Student: The target is a DUF5615 family PIN-like protein.

Target sequence: MLRLLSDENFNGDIVRGLFLRQPDLDLVRVQDVGLRKVDDQAILDWAANNERILLTHDRATMPDFAYERLARGEQMAGLFVVNDRMPVRQVIDELLLLIDCSEQPEWKGVVLYLPL

Starting minibinder: NKEKRKQRVELMKKNAVGNPVQFGDVTIVYLPLEDEYLVLRKLKSGTVKKMYVDREELEDFLKLVKEGLEQ

The predicted pose of the binder on its target:
Amino acid sequence: MLRLLSDENFNGDIVRGLFLRQPDLDLVRVQDVGLRKVDDQAILDWAANNERILLTHDRATMPDFAYERLARGEQMAGLFVVNDRMPVRQVIDELLLLIDCSEQPEWKGVVLYLPL
Amino acid sequence: NKEKRKQRVELMKKNAVGNPVQFGDVTIVYLPLEDEYLVLRKLKSGTVKKMYVDREELEDFLKLVKEGLEQ
Repeated sequence: MLRLLSDENFNGDIVRGLFLRQPDLDLVRVQDVGLRKVDDQAILDWAANNERILLTHDRATMPDFAYERLARGEQMAGLFVVNDRMPVRQVIDELLLLIDCSEQPEWKGVVLYLPL
Repeated sequence: NKEKRKQRVELMKKNAVGNPVQFGDVTIVYLPLEDEYLVLRKLKSGTVKKMYVDREELEDFLKLVKEGLEQ
């Protein structure tokens, strides 16, 4: 079971579809934990402190901030960068595969791009 | 089949950014999807400066440095 955090602009249809397929999913949204309109570095700090893998569509700036954390020796639970043009059903299938077939520690310090 | 699914997860991991290599205040991360290196330098202030260097450009740089050291 993975512990996930979705950023504010992450497609809500994906989140809803994940919960329909796996009702016990451990996913929280940035907006639900009081992080609305905070900058990307603050989101990454919160995710690291709460040991949650961050889901984002932002391939332009979020990965750079994650790499900067690694360069400073700071922890990161993981970052999944999901292409926003990817079909929602495919994203749900691939995320459920990761949730079912991997463990949280495997993603420490890892940036993963979807789709394959 | 659980084993086929786990094999697919291992394939997905190939797209992950590799482990960064660090020496001093410099970190180099290979970006396999872009076929480039991300070079990060940590300043004493804690600020991190970054640049992207394509594979060929890095090779040219290393050649020039080696020639300068051999002069």

All structures and binding effects here are model predictions, not experimental findings.

Would mutating the binder's lysine 42 to glutamate hurt how it sticks to the target?

Tutor: Yes, it's predicted to hurt. Lys42 only grazes the target's Ala71 and Arg72, and the mutant has no reliable pose to explain the loss. The starting design remains the reference.

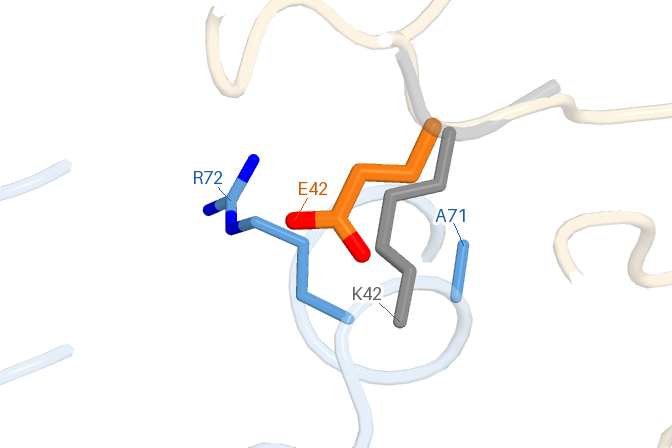
Lysine 42 to glutamate near Ala71 and Arg72, with the old side chain gray, the new one orange and target residues blue. These views use one predicted model apiece and draw its polar contacts as dashes; only those that persist from model to model count as bonds in the text.

Student: Does valine 29 to phenylalanine retain, exceed or fall short of the reference's binding?

Tutor: It far exceeds it in the prediction. Val29, on the binder's second strand, makes no lasting contact. Phe29 reaches Tyr67 and Leu70 on a target helix, probably covering hydrophobic surface that valine is too short to reach. This mutant becomes the reference.

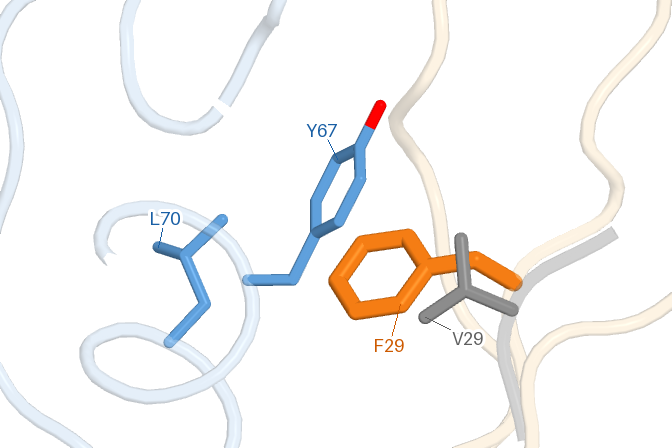
Valine 29 to phenylalanine, with target Tyr67 and Leu70.

Student: Do leucine 31 to isoleucine and leucine 38 to phenylalanine together weaken binding?

Tutor: Yes, they're predicted to. Both strand positions touch target Tyr67 before and after, so the new shapes find no new partner. Binder Val48 loses target Glu68, but the cause of the drop is unclear.

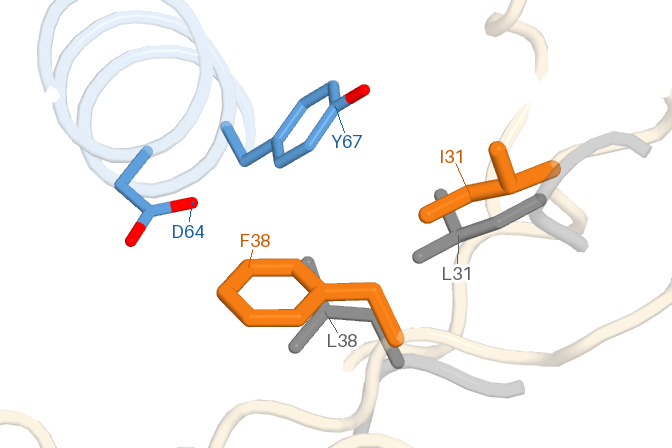
Leucine 31 to isoleucine and leucine 38 to phenylalanine, with target Asp64 and Tyr67.

Student: Would phenylalanine 29 to isoleucine with valine 48 to isoleucine hurt?

Tutor: Yes, badly, according to the model. Ile29 keeps target Tyr67 but misses Leu70, while Ile48, on the fourth strand, keeps target Glu68 but misses Arg72. Losing the ring's reach is a plausible cause, though either mutation could contribute.

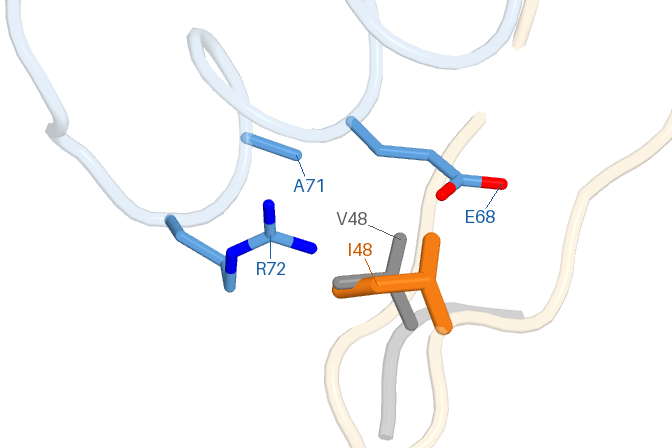
Valine 48 to isoleucine, with target Glu68, Ala71 and Arg72.

Student: How does valine 17 to methionine with leucine 33 to lysine compare with the reference?

Tutor: Its predicted binding falls far short. Both positions lie in loops. Met17 keeps the backbone hydrogen bond to target Val111. Lys33 trades leucine's packing against target Tyr113 for a hydrogen bond to the Pro115 backbone, and binder Lys50 loses a salt bridge to target Glu68. Neither mutation can be blamed alone.

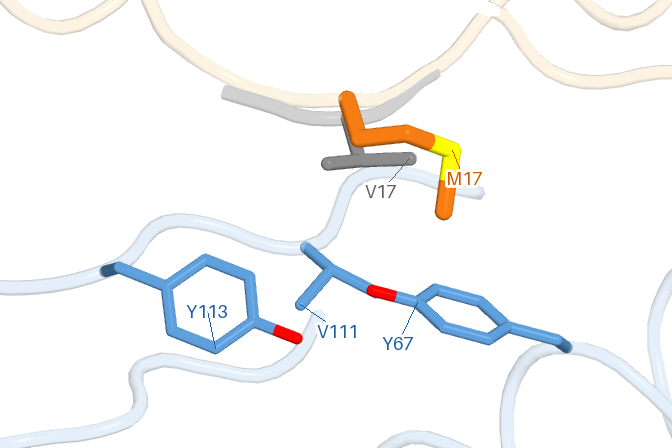
Valine 17 to methionine, with target Tyr67, Val111 and Tyr113.

Student: Does leucine 33 to arginine with valine 48 to isoleucine weaken binding?

Tutor: No, it's predicted to strengthen it. Arg33 keeps the contact with target Tyr113 and adds a hydrogen bond to the Pro115 backbone, as suits a long side chain with a flat, polar tip. Ile48 touches target Glu68 and Arg72, as valine does. The credit belongs to the pair, and both join Phe29 in the reference.

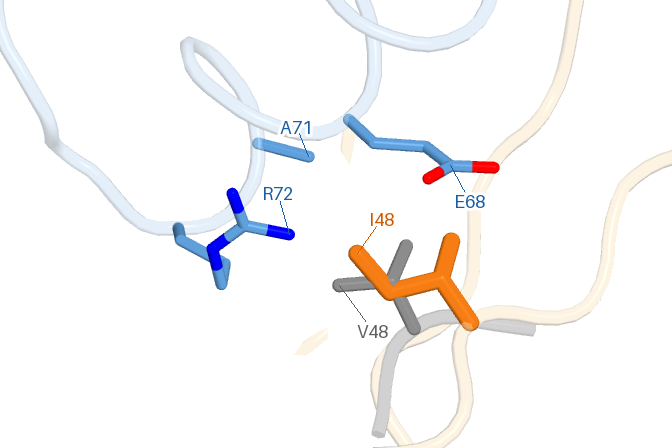
Valine 48 to isoleucine, with target Glu68, Ala71 and Arg72.

Student: Would arginine 33 to isoleucine with leucine 40 to asparagine hurt?

Tutor: Yes, a large loss is predicted. Ile33 still meets target Tyr113 but cannot make arginine's hydrogen bond. On the third strand, polar Asn40 only brushes target Tyr67 and Ala71, where leucine rests firmly. Either loss could matter.

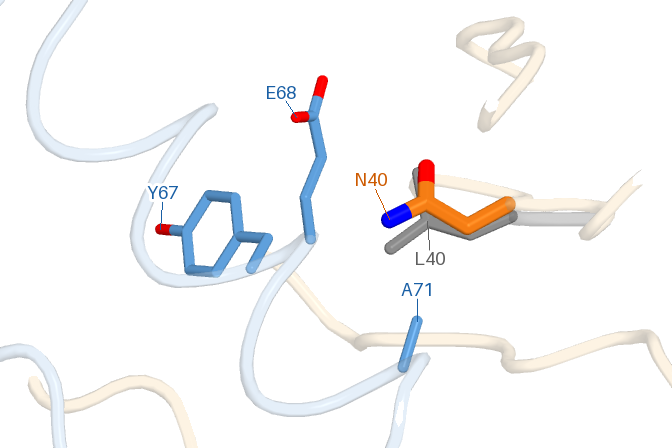
Leucine 40 to asparagine, with target Tyr67, Glu68 and Ala71.

Student: Does threonine 27 to phenylalanine with leucine 31 to tyrosine match the reference?

Tutor: It falls far short in the model. Phe27 touches target Ala71, as threonine does, and Tyr31 firms up a faint contact with Tyr67. But binder Arg33 loses its packing against Tyr113, and binder Leu40 loses Ala71. The added bulk on the second strand may unsettle the fit.

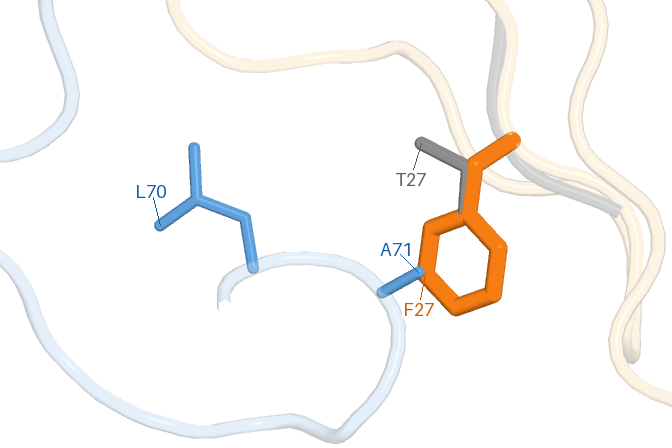
Threonine 27 to phenylalanine, with target Leu70 and Ala71.

Student: Does glutamine 22 to serine with leucine 38 to tryptophan weaken binding?

Tutor: Yes, the predicted drop is steep. Ser22, on the first strand, gives up glutamine's faint contact with target Leu70 and Ala71. Trp38 keeps target Tyr67 and adds Asp64, while binder Ile48 loses Arg72. Crowding by tryptophan is possible but unproven.

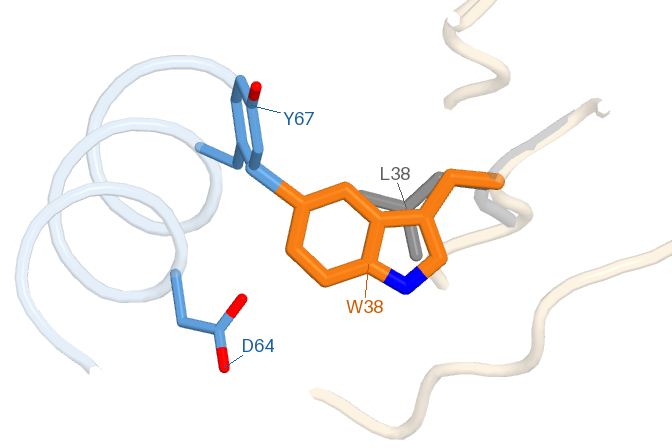
Leucine 38 to tryptophan, with target Asp64 and Tyr67.

Student: Would phenylalanine 29 to tryptophan hurt?

Tutor: Yes, it's expected to. Trp29 touches the same target residues, Tyr67 and Leu70, while binder Met12 loses target Leu112. Phenylalanine seems large enough already, and the bigger ring may shift the binder.

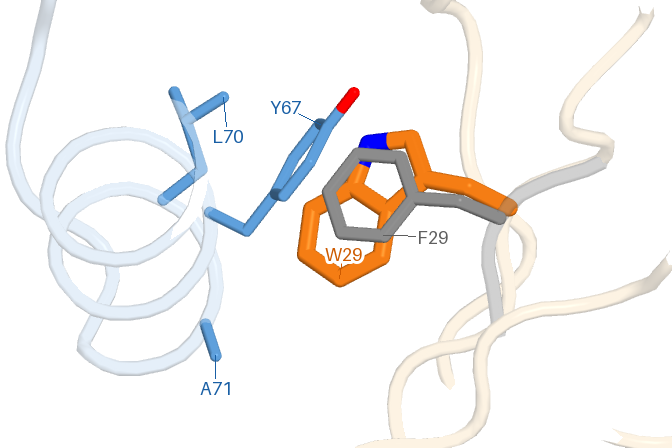
Phenylalanine 29 to tryptophan, with target Tyr67, Leu70 and Ala71.

Student: Where does asparagine 15 to tyrosine with lysine 42 to proline stand against the reference?

Tutor: It retains about the same predicted binding. Tyr15, on the first helix, only skims target Leu116, like asparagine, and Pro42 drops a marginal contact with target Arg72. Both positions seem peripheral, and the reference stays.

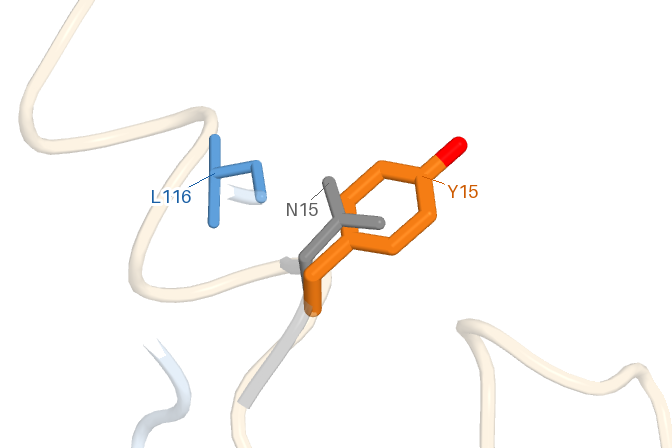
Asparagine 15 to tyrosine, with target Leu116.

Student: Does lysine 13 to leucine with leucine 38 to isoleucine weaken binding?

Tutor: No, predicted binding looks unaffected. Leu13 gives up the salt bridge to target Glu106 but lies against that residue and Trp107, and Ile38 keeps target Tyr67. The bridge appears dispensable in this pairing, but neither mutation is kept.

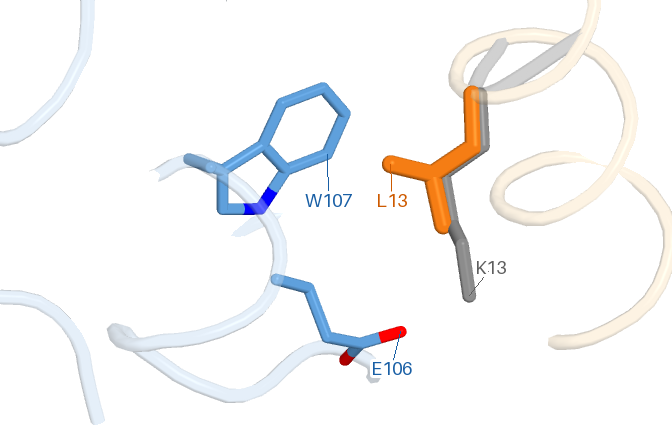
Lysine 13 to leucine, with target Glu106 and Trp107.

Student: Would methionine 12 to valine with isoleucine 48 to glutamine hurt?

Tutor: Yes, it's predicted to hurt a lot. Met12 extends from the first helix to target Glu94, Leu98, Leu112 and Leu116; the shorter valine loses Glu94 and Leu98. Gln48 gains a hydrogen bond to the target's Glu68 backbone but loses Arg72. Thinner packing at either site may be responsible.

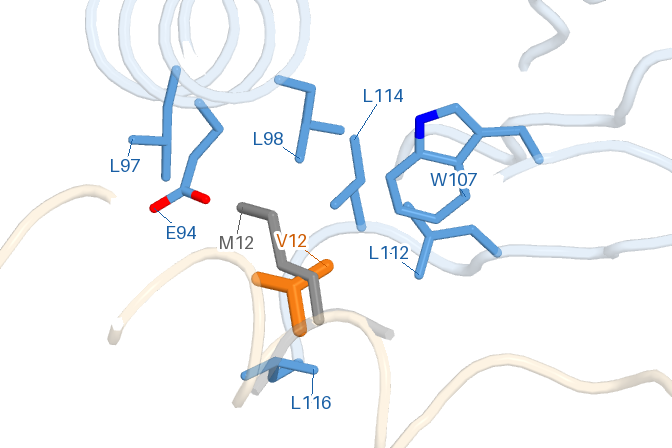
Methionine 12 to valine, with target residues including Glu94, Leu98, Leu112 and Leu116.

Student: Does glutamine 22 to lysine retain, exceed or fall short of the reference's binding?

Tutor: It retains it, by prediction. Lysine replaces a glancing contact with a hydrogen bond to the target's Leu70 backbone. Such a bond may do little more than replace one to water, and the reference is unchanged.

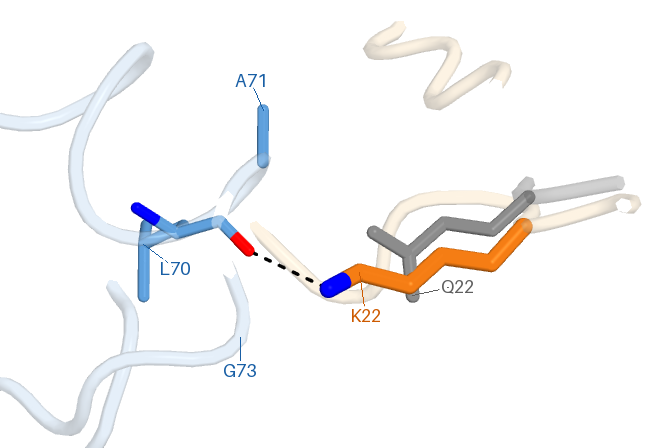
Glutamine 22 to lysine, with target Leu70, Ala71 and Gly73.

Student: Does methionine 12 to tryptophan with valine 17 to leucine weaken binding?

Tutor: Yes, severely in the model. In the reference, Met12 nestles among target leucines, and Val17 touches target Tyr67 and hydrogen-bonds to the Val111 backbone. The larger replacements may not fit, but no trustworthy pose emerges, so that is a guess.

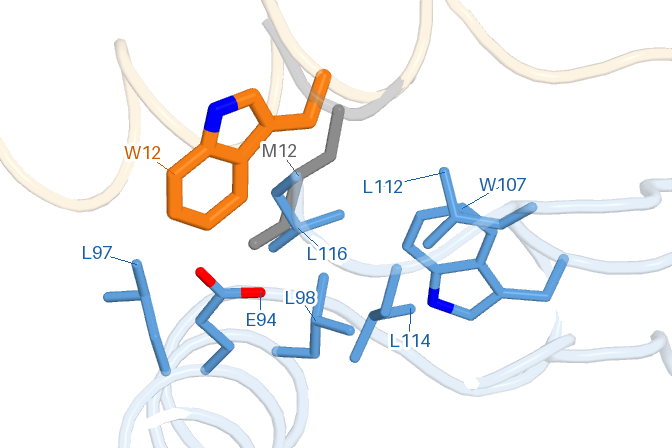
Methionine 12 to tryptophan, with target residues including Leu98, Trp107, Leu112 and Leu116.

Student: Would lysine 42 to glutamate hurt in the present reference?

Tutor: No, likely no real effect on predicted binding. Glu42 rests against target Arg72, which lysine only grazes, but forms no salt bridge. The same mutation hurts the starting design, so perhaps the improved interface is more forgiving. Lys42 stays.

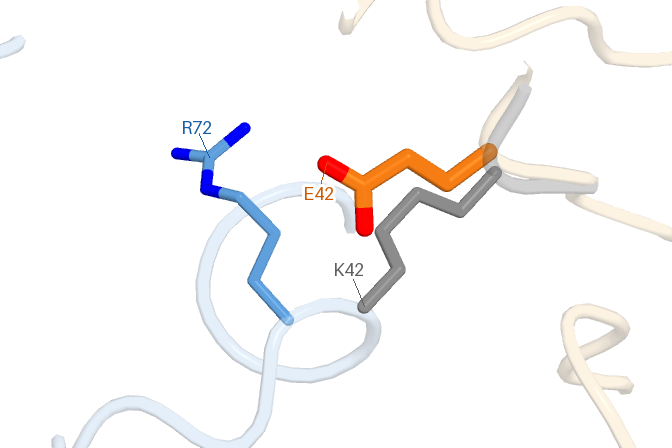
Lysine 42 to glutamate, with target Arg72.

Student: How does phenylalanine 29 to isoleucine with arginine 33 to lysine compare?

Tutor: It's predicted to fall far short. Ile29 again misses target Leu70. Lys33 keeps the hydrogen bond to target Pro115 and touches Leu116, but leaves Tyr113. Each replacement also appears in an earlier, much weaker mutant, though never alone.

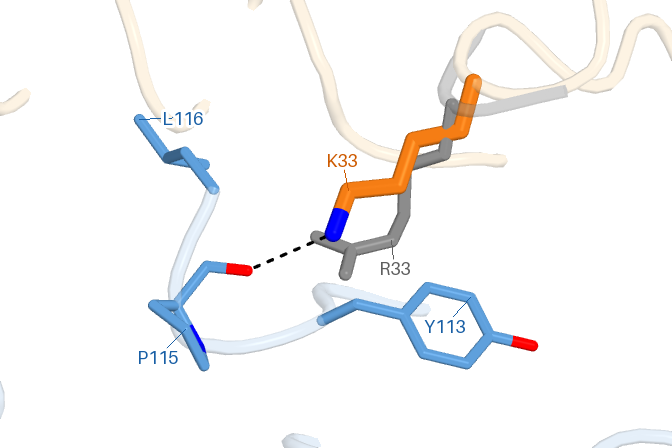
Arginine 33 to lysine, with target Tyr113, Pro115 and Leu116.

Student: Does threonine 27 to methionine weaken binding?

Tutor: Yes, it's predicted to. Met27 keeps target Ala71 and adds Leu70, but binder Met12 loses target Leu112, as it does in the Phe27 mutant. Bulk here may cost packing elsewhere.

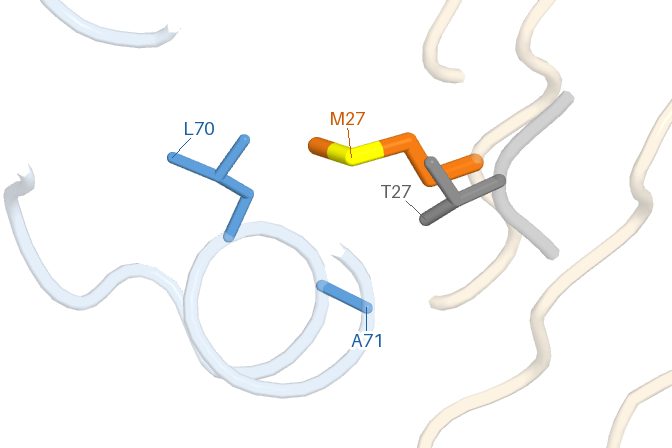
Threonine 27 to methionine, with target Leu70 and Ala71.

Student: Would the binder's glutamate 70 to alanine hurt?

Tutor: No, little change is predicted. This position, on the binder's second helix, makes no lasting target contact with either side chain. The reference stays.

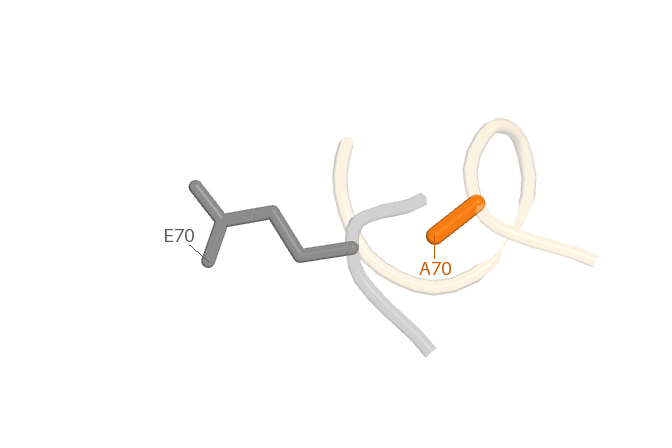
Glutamate 70 to alanine, with the old binder overlaid on the new pose and no target residue close enough to draw.

Student: Which design is best overall?

Tutor: The one with valine 29 to phenylalanine, leucine 33 to arginine and valine 48 to isoleucine. Its predicted binding is far better than the starting design's, with a confidently modelled interface.

Final sequence: NKEKRKQRVELMKKNAVGNPVQFGDVTIFYLPREDEYLVLRKLKSGTIKKMYVDREELEDFLKLVKEGLEQ

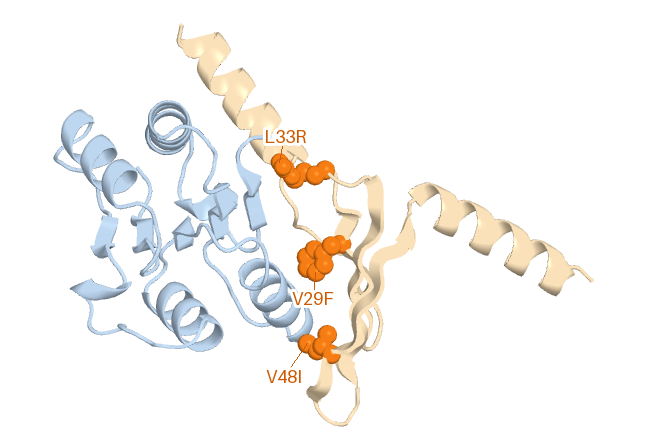
The final complex, with the target pale blue, the binder pale orange and side chains that differ from the start as orange spheres.

Student: What does this target want from a binder?

Tutor: The predictions favor covering the target's Tyr67, Leu70 and Ala71 with well-fitted hydrophobic side chains. The clearest preference is phenylalanine at binder position 29, supported by leucine at 40, leucine or isoleucine at 38 and a small residue at 27. They also favor Arg33, which engages both target Tyr113 and Pro115, together with Ile48 against target Glu68 and Arg72.

The best model keeps binder Met12 among the target's leucines and Val17 paired with the target's Val111 backbone. Binder Arg5, Arg8 and Lys50 form salt bridges to target Asp100, Glu94 and Asp64, though their importance is untested.

The predictions argue against tryptophan at 29 and methionine at 27. From paired mutations, they more tentatively discourage aromatics at 31 and 38, polar residues at 40 and 48, and large size changes at 12. Throughout, they favor fit over simply adding bulk or contacts.